Target, an F5/8 type C domain-containing protein from Bacteroidota: MKTSDTISATFFKKPNKYTIDIKSKYNPQYHAGGTNGLLDGIFGTTNWCKGDWQGYHSQDFEAVVDLQEIKSISEIHSNYLQDQRSWILMPTKVEYYTSVDNVNITSLGISSNDVNPKQEENSIKDFRCISTPINARYVKIKAYNFGKLPEWHTGFGGDAFIFIDEITIK

Starting design, a 75-residue minibinder: GYEEKKRAVEILEEKLEAVSEIVAKSDDDKLDELFEDFTLHMNIVGWKLKKGTKTIADLKEAVRLLQNVEDRIAQ

Modelled complex:
């Protein structure tokens, strides 16, 4: 009880300067450690049931990361899974925005999907926005859900999931 | 009726959530496989419930698949 409880509490206090406000709601079984699980540096594998992925059924993913101070950044990454059999599909696109005050928000760029939704092979893709350095405190990310499963899919008429494991800002 | 089917799906989803925590911590490939089969079928059940189509057979299958997961956990 005493020593192992102390060690466990210490390991759960991962230093993380960034905070995140997720506008979407992950499915409870695909929580990846909760709200801050997208900033903890833990990347998932194609084995999606190991708790490393946040899953969002039938909805877009939208979040704002607060860097806690104005920083010069040049790269925004978000990492997604495709497991087509499991109804997990890449976003159709990911839009990136920056702001210094979270009031005046500027579009930085769009990353479009290039993974074939029909493929049988599982895939992990880093959707990224690379730019010349800009000053920002807030980074907004919006990933657009694939939507209704198409006619060729065994789940035709159902709704896709977005599985995201990590947001990285450099 | 619809309300009984909806309640059955809610119970299955609560159980799915509970077993998912065990599966996430396990090092058992067979358990992973059984859980994935259950989860895929629950996607189908959820979709059919939203459509208002008949789901009794799918609910019975979901219970069977959940039992397979629970039996493996108990081993």

The site consisted of a short helical stretch of the target, W48, C49 and K50, together with loops around P28 to H31, R85 to W87 and F156 to D159. Binder helix 1 ran past target P28, Q29 and H31 toward C49 and K50. Helix 2 lay across target N47 to K50, continued over R85 to W87 and the strand residue F161, and reached the F156 loop. All structures and effects on binding described here are a model's predictions, presumably reasonable but not measured.

Per the model, E36F probably impaired recognition of the target severely compared with the starting design. Binder E36, in helix 2, had rested against target W48, whereas the mutant could not be placed reliably. An aromatic ring can pair well with tryptophan, but this one may have been too bulky for the space.

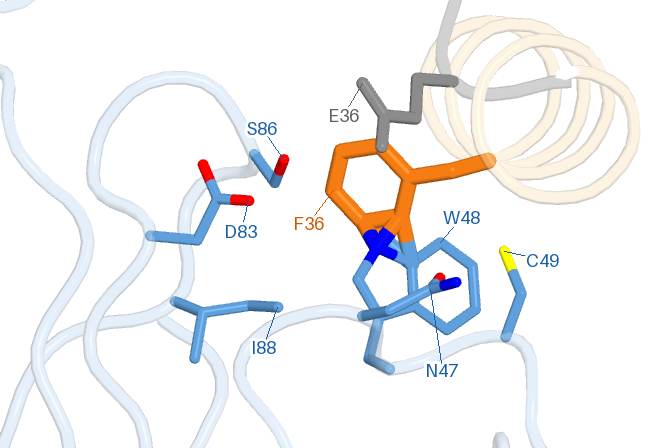
E36F near target W48, C49 and S86, with the old side chain in gray, the new one in orange and target residues in blue. Only one of the repeated predictions is pictured each time, with dashes for its possible hydrogen bonds; a bond that most other predictions lack is treated as absent in the text.

A24L was predicted to make the binder bind much worse. Binder A24, in helix 1, had sat against target K50, and the leucine version had no dependable binding mode. The helix may pass too close to the target here to accommodate a large side chain.

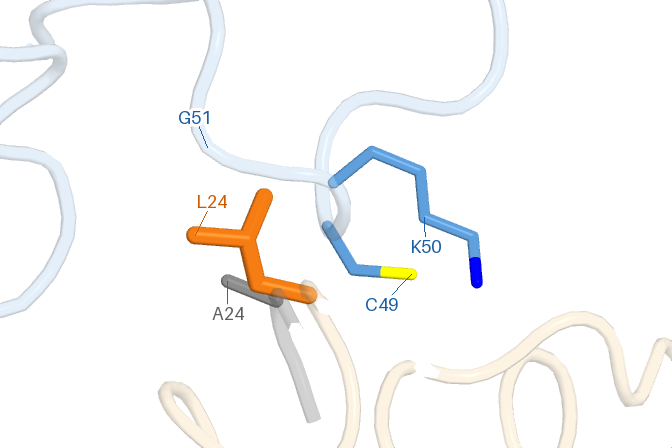
A24L beside target C49, K50 and G51.

The sequence containing V23L was modelled as binding far more loosely. Binder V23, in helix 1, had touched target C49 and made a backbone hydrogen bond to target K50. With leucine the placement became uncertain. Both residues are hydrophobic, so the extra length or different branching was the likelier problem.

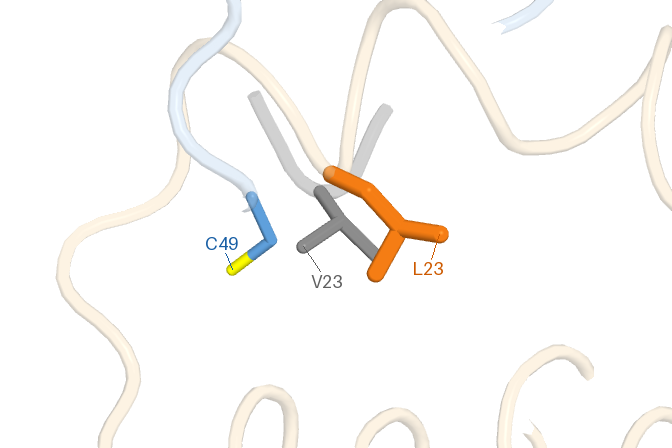
V23L overlaid on the earlier design's pose, next to target C49.

F35V sharply weakened predicted affinity. The ring of binder F35, in helix 2, had covered target W48 and C49. The model gave no trustworthy complex for the mutant, but the short, β-branched valine plausibly could not reach across that nonpolar patch.

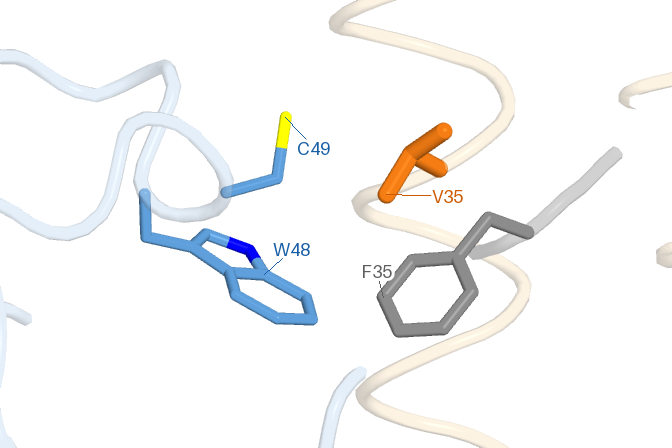
F35V facing target W48 and C49.

According to the model, L16H+E17K probably did great harm to recognition. In helix 1, binder L16 had leaned on target Q29 and binder E17 on target P28. The pair replaced a hydrophobic side chain and reversed a charge, leaving no clear docking arrangement. The loss could not be assigned to either mutation alone.

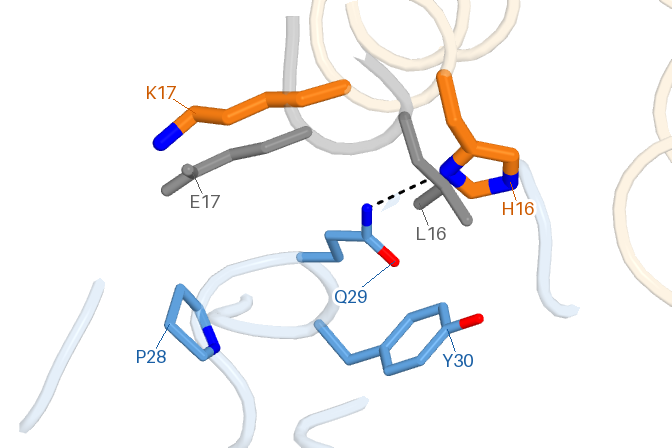
L16H+E17K alongside target P28, Q29 and Y30.

F35Y+D37E made for a much poorer binder in the prediction. Binder F35 had contacted target W48 and C49, while D37, also in helix 2, had formed a salt bridge with target R85. The added hydroxyl may have been hard to bury, or the longer acid may have misaligned the charge pair. The unreliable structure could not distinguish these possibilities.

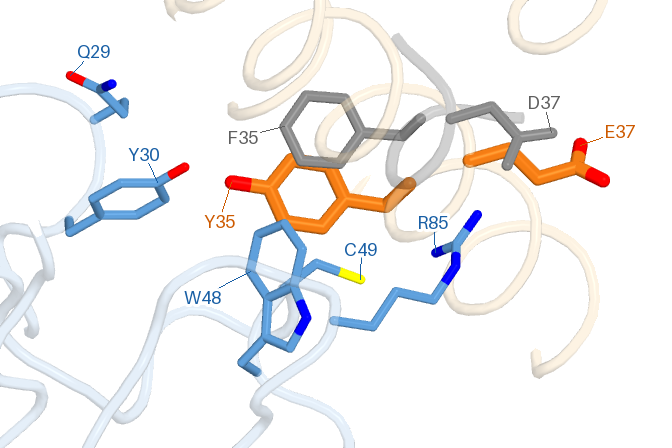
F35Y+D37E overlaid on the earlier design's pose, with target W48, C49 and R85.

The sequence carrying D32M was expected to bind far less tightly. Binder D32, early in helix 2, had hydrogen-bonded to target N47, touched C49 and formed a salt bridge with target K50. Methionine offers neither the charge nor comparable hydrogen bonding, which may be why no convincing complex emerged.

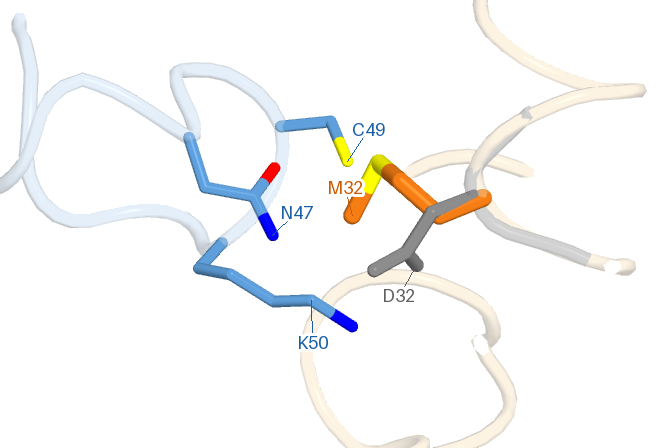
D32M overlaid on the earlier design's pose, among target N47, C49 and K50.

D32Q weakened computed affinity, though less drastically than methionine had, and its position on the target was also unresolved. Glutamine can still form hydrogen bonds, but it is longer than aspartate and cannot make a salt bridge with target K50. Together, these designs suggested a preference for a short, acidic side chain.

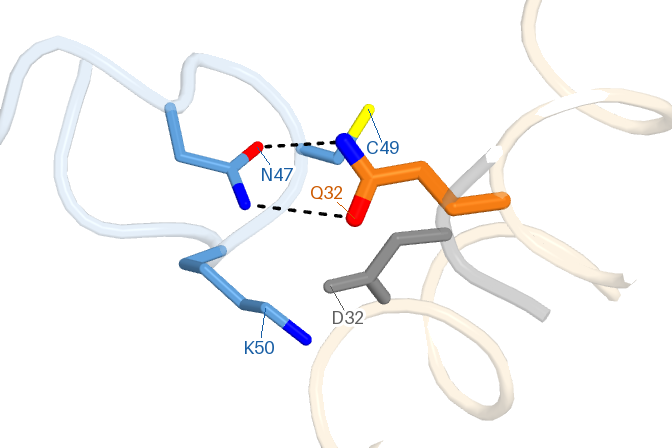
D32Q with target N47, C49 and K50.

Per the model, E21L+F35D probably damaged recognition badly, and the starting design remained the current lead. Binder E21, in helix 1, had rested on target H31 and hydrogen-bonded to it. Leucine cannot make that side-chain bond, and aspartate at position 35 would bring a charge to target W48 and C49. Either could account for the lack of a credible bound structure.

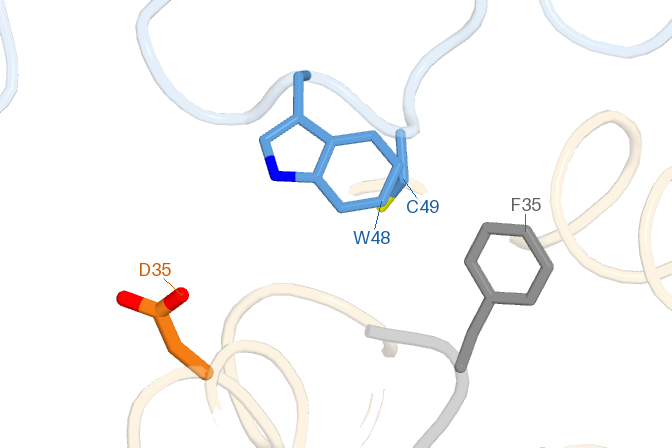
F35D overlaid on the earlier design's pose, opposite target W48 and C49.

E36V was predicted to make the binder bind better, and this design became the current lead. Binder V36 lay against target W48, as the glutamate had. A compact nonpolar group presumably suited the indole better than a carboxylate did, while avoiding the bulk of phenylalanine.

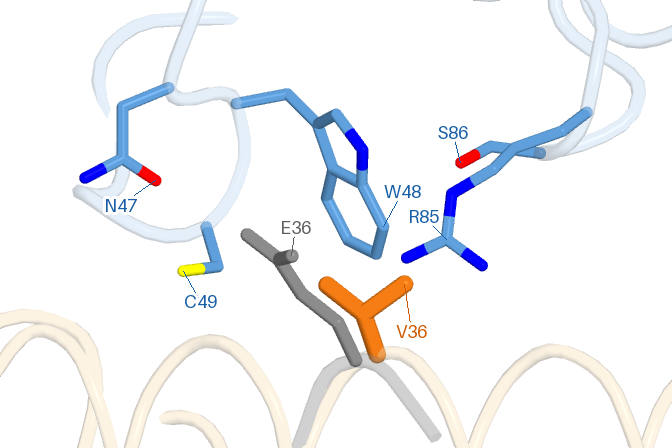
E36V near target W48, C49, R85 and S86.

With S20Q+E21S added, the sequence was modelled as binding far more loosely than the current lead. In helix 1, binder S20 had only grazed target Q29, and binder E21 had hydrogen-bonded to target H31. The mutant could not be positioned with confidence. Glutamine may have crowded the loop, or serine may have fallen short of the histidine.

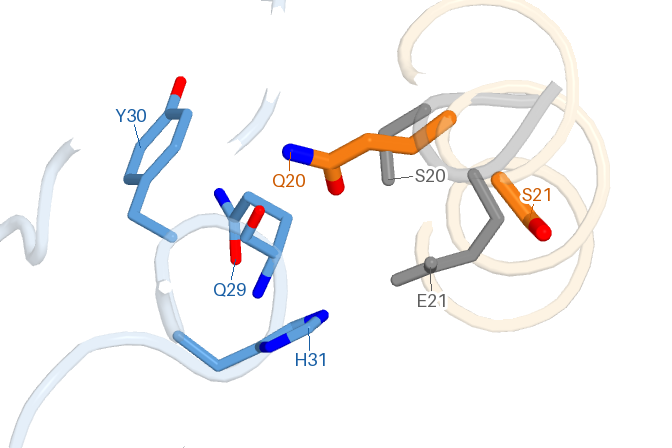
S20Q+E21S overlaid on the earlier design's pose, by target Q29, Y30 and H31.

L40I improved predicted affinity and joined E36V in the current lead. In helix 2, isoleucine contacted target R85 and S86 just as leucine had. The salt bridge from binder D37 to target R85, missing from the E36V design, returned. The change in branching may have helped to position the arginine for that pairing.

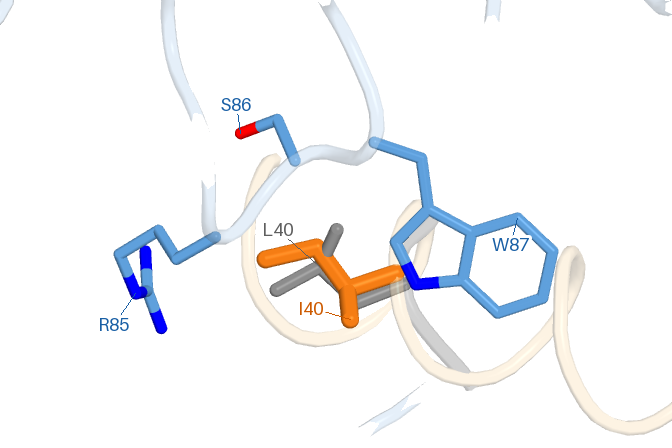
L40I against target R85, S86 and W87.

In the model, F35K probably impaired recognition heavily, and it was not kept. The phenylalanine's contacts with target W48 and C49 gave way to an uncertain placement. Lysine has a long hydrocarbon stem, but burying its charged tip on this patch would likely be costly.

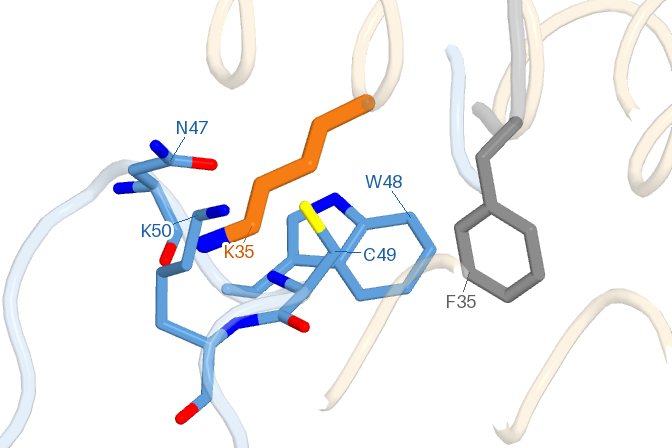
F35K overlaid on the earlier design's pose, with target N47, W48, C49 and K50.

F35L+W47H gave better predicted binding, and both mutations entered the current lead. Binder L35 touched target C49 but no longer W48. Farther along helix 2, binder W47 had contacted target W87, F156, G157 and G158 and hydrogen-bonded to the G157 backbone, whereas H47 kept only the packing against G157 and G158. Binder L16 and V23 also lost their respective contacts with target Q29 and C49, and binder S26, in the loop between the helices, lost a hydrogen bond to target K50. These losses did not explain the gain, and neither mutation was tested alone.

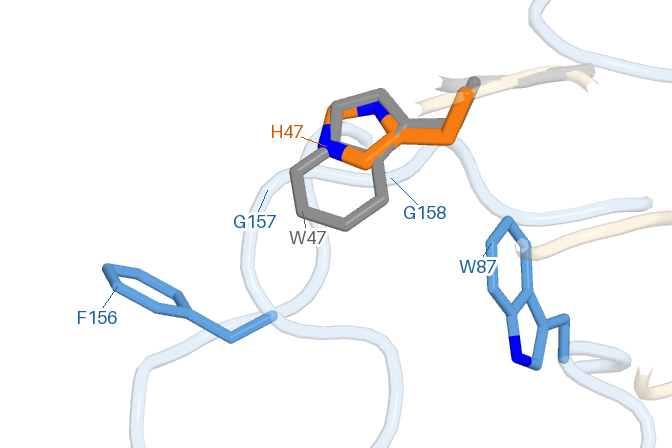
W47H beside target W87, F156, G157 and G158.

The sequence containing H47S was computed to bind about as tightly as the current lead, which kept its histidine. Serine touched target W87 in place of G157 and G158. Contact with those glycines therefore seemed dispensable, or at least replaceable.

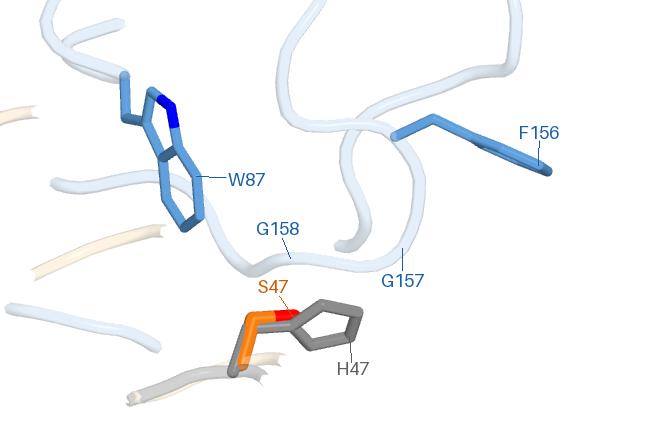
H47S with target W87, F156, G157 and G158.

E17V raised predicted affinity and was carried forward. Binder E17 had contacted target P28, and valine met both P28 and Q29. Binder L16 regained its contact with target Q29, binder S20 formed a hydrogen bond to that same residue, and binder L35 now reached target W48, although binder N43 lost touch with target F161. A small hydrophobic side chain plausibly suited the proline ring and let helix 1 settle against the loop.

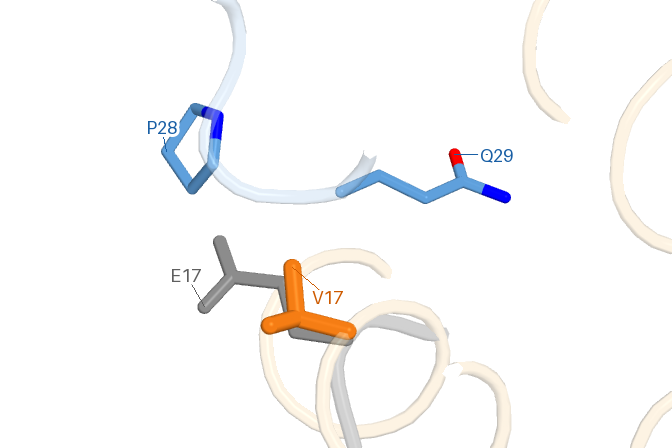
E17V next to target P28 and Q29.

The best design overall was E17V+F35L+E36V+L40I+W47H, which had a confidently modelled interface and was predicted to bind far better than the start: GYEEKKRAVEILEEKLVAVSEIVAKSDDDKLDELLVDFTIHMNIVGHKLKKGTKTIADLKEAVRLLQNVEDRIAQ

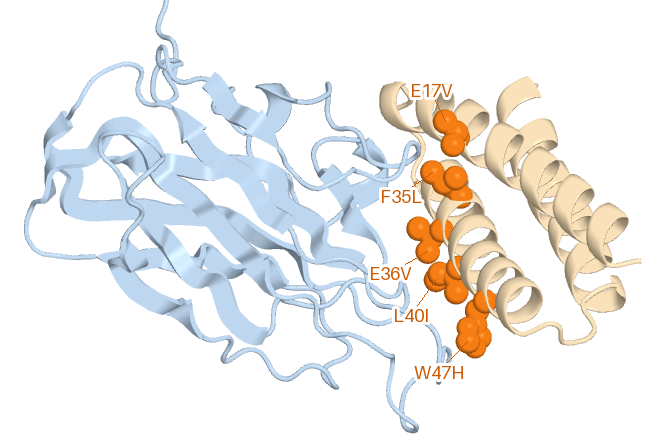
The whole final complex, with the target in pale blue, the binder in pale orange and side chains that differ from the start as orange spheres.

For this target, the predictions favored closely fitted aliphatic side chains on the binder: V17 on target P28 and Q29, V36 on W48, and I40 on R85 and S86. Binder position 35 appeared to need a hydrophobic residue able to span target W48 and C49, either phenylalanine or, in the company of W47H, leucine. Position 47 was more permissive, with histidine and serine faring alike.

Around this packing, the favored design kept polar binder residues matched to target partners: D32 with N47 and K50, E21 with H31, D37 with R85, S20 and T39 with Q29, N43 with the S86 backbone, and the binder's own K50 with target D159. Of these, only D32 was mutated in isolation, so the case for its short acidic side chain was the firmest.

The predictions argued against enlarging binder V23 or A24 to leucine, removing the charge at 32, placing valine or a charged residue at 35, and putting a bulky ring at 36. Added hydrophobicity appeared to help only where the size and shape also fitted.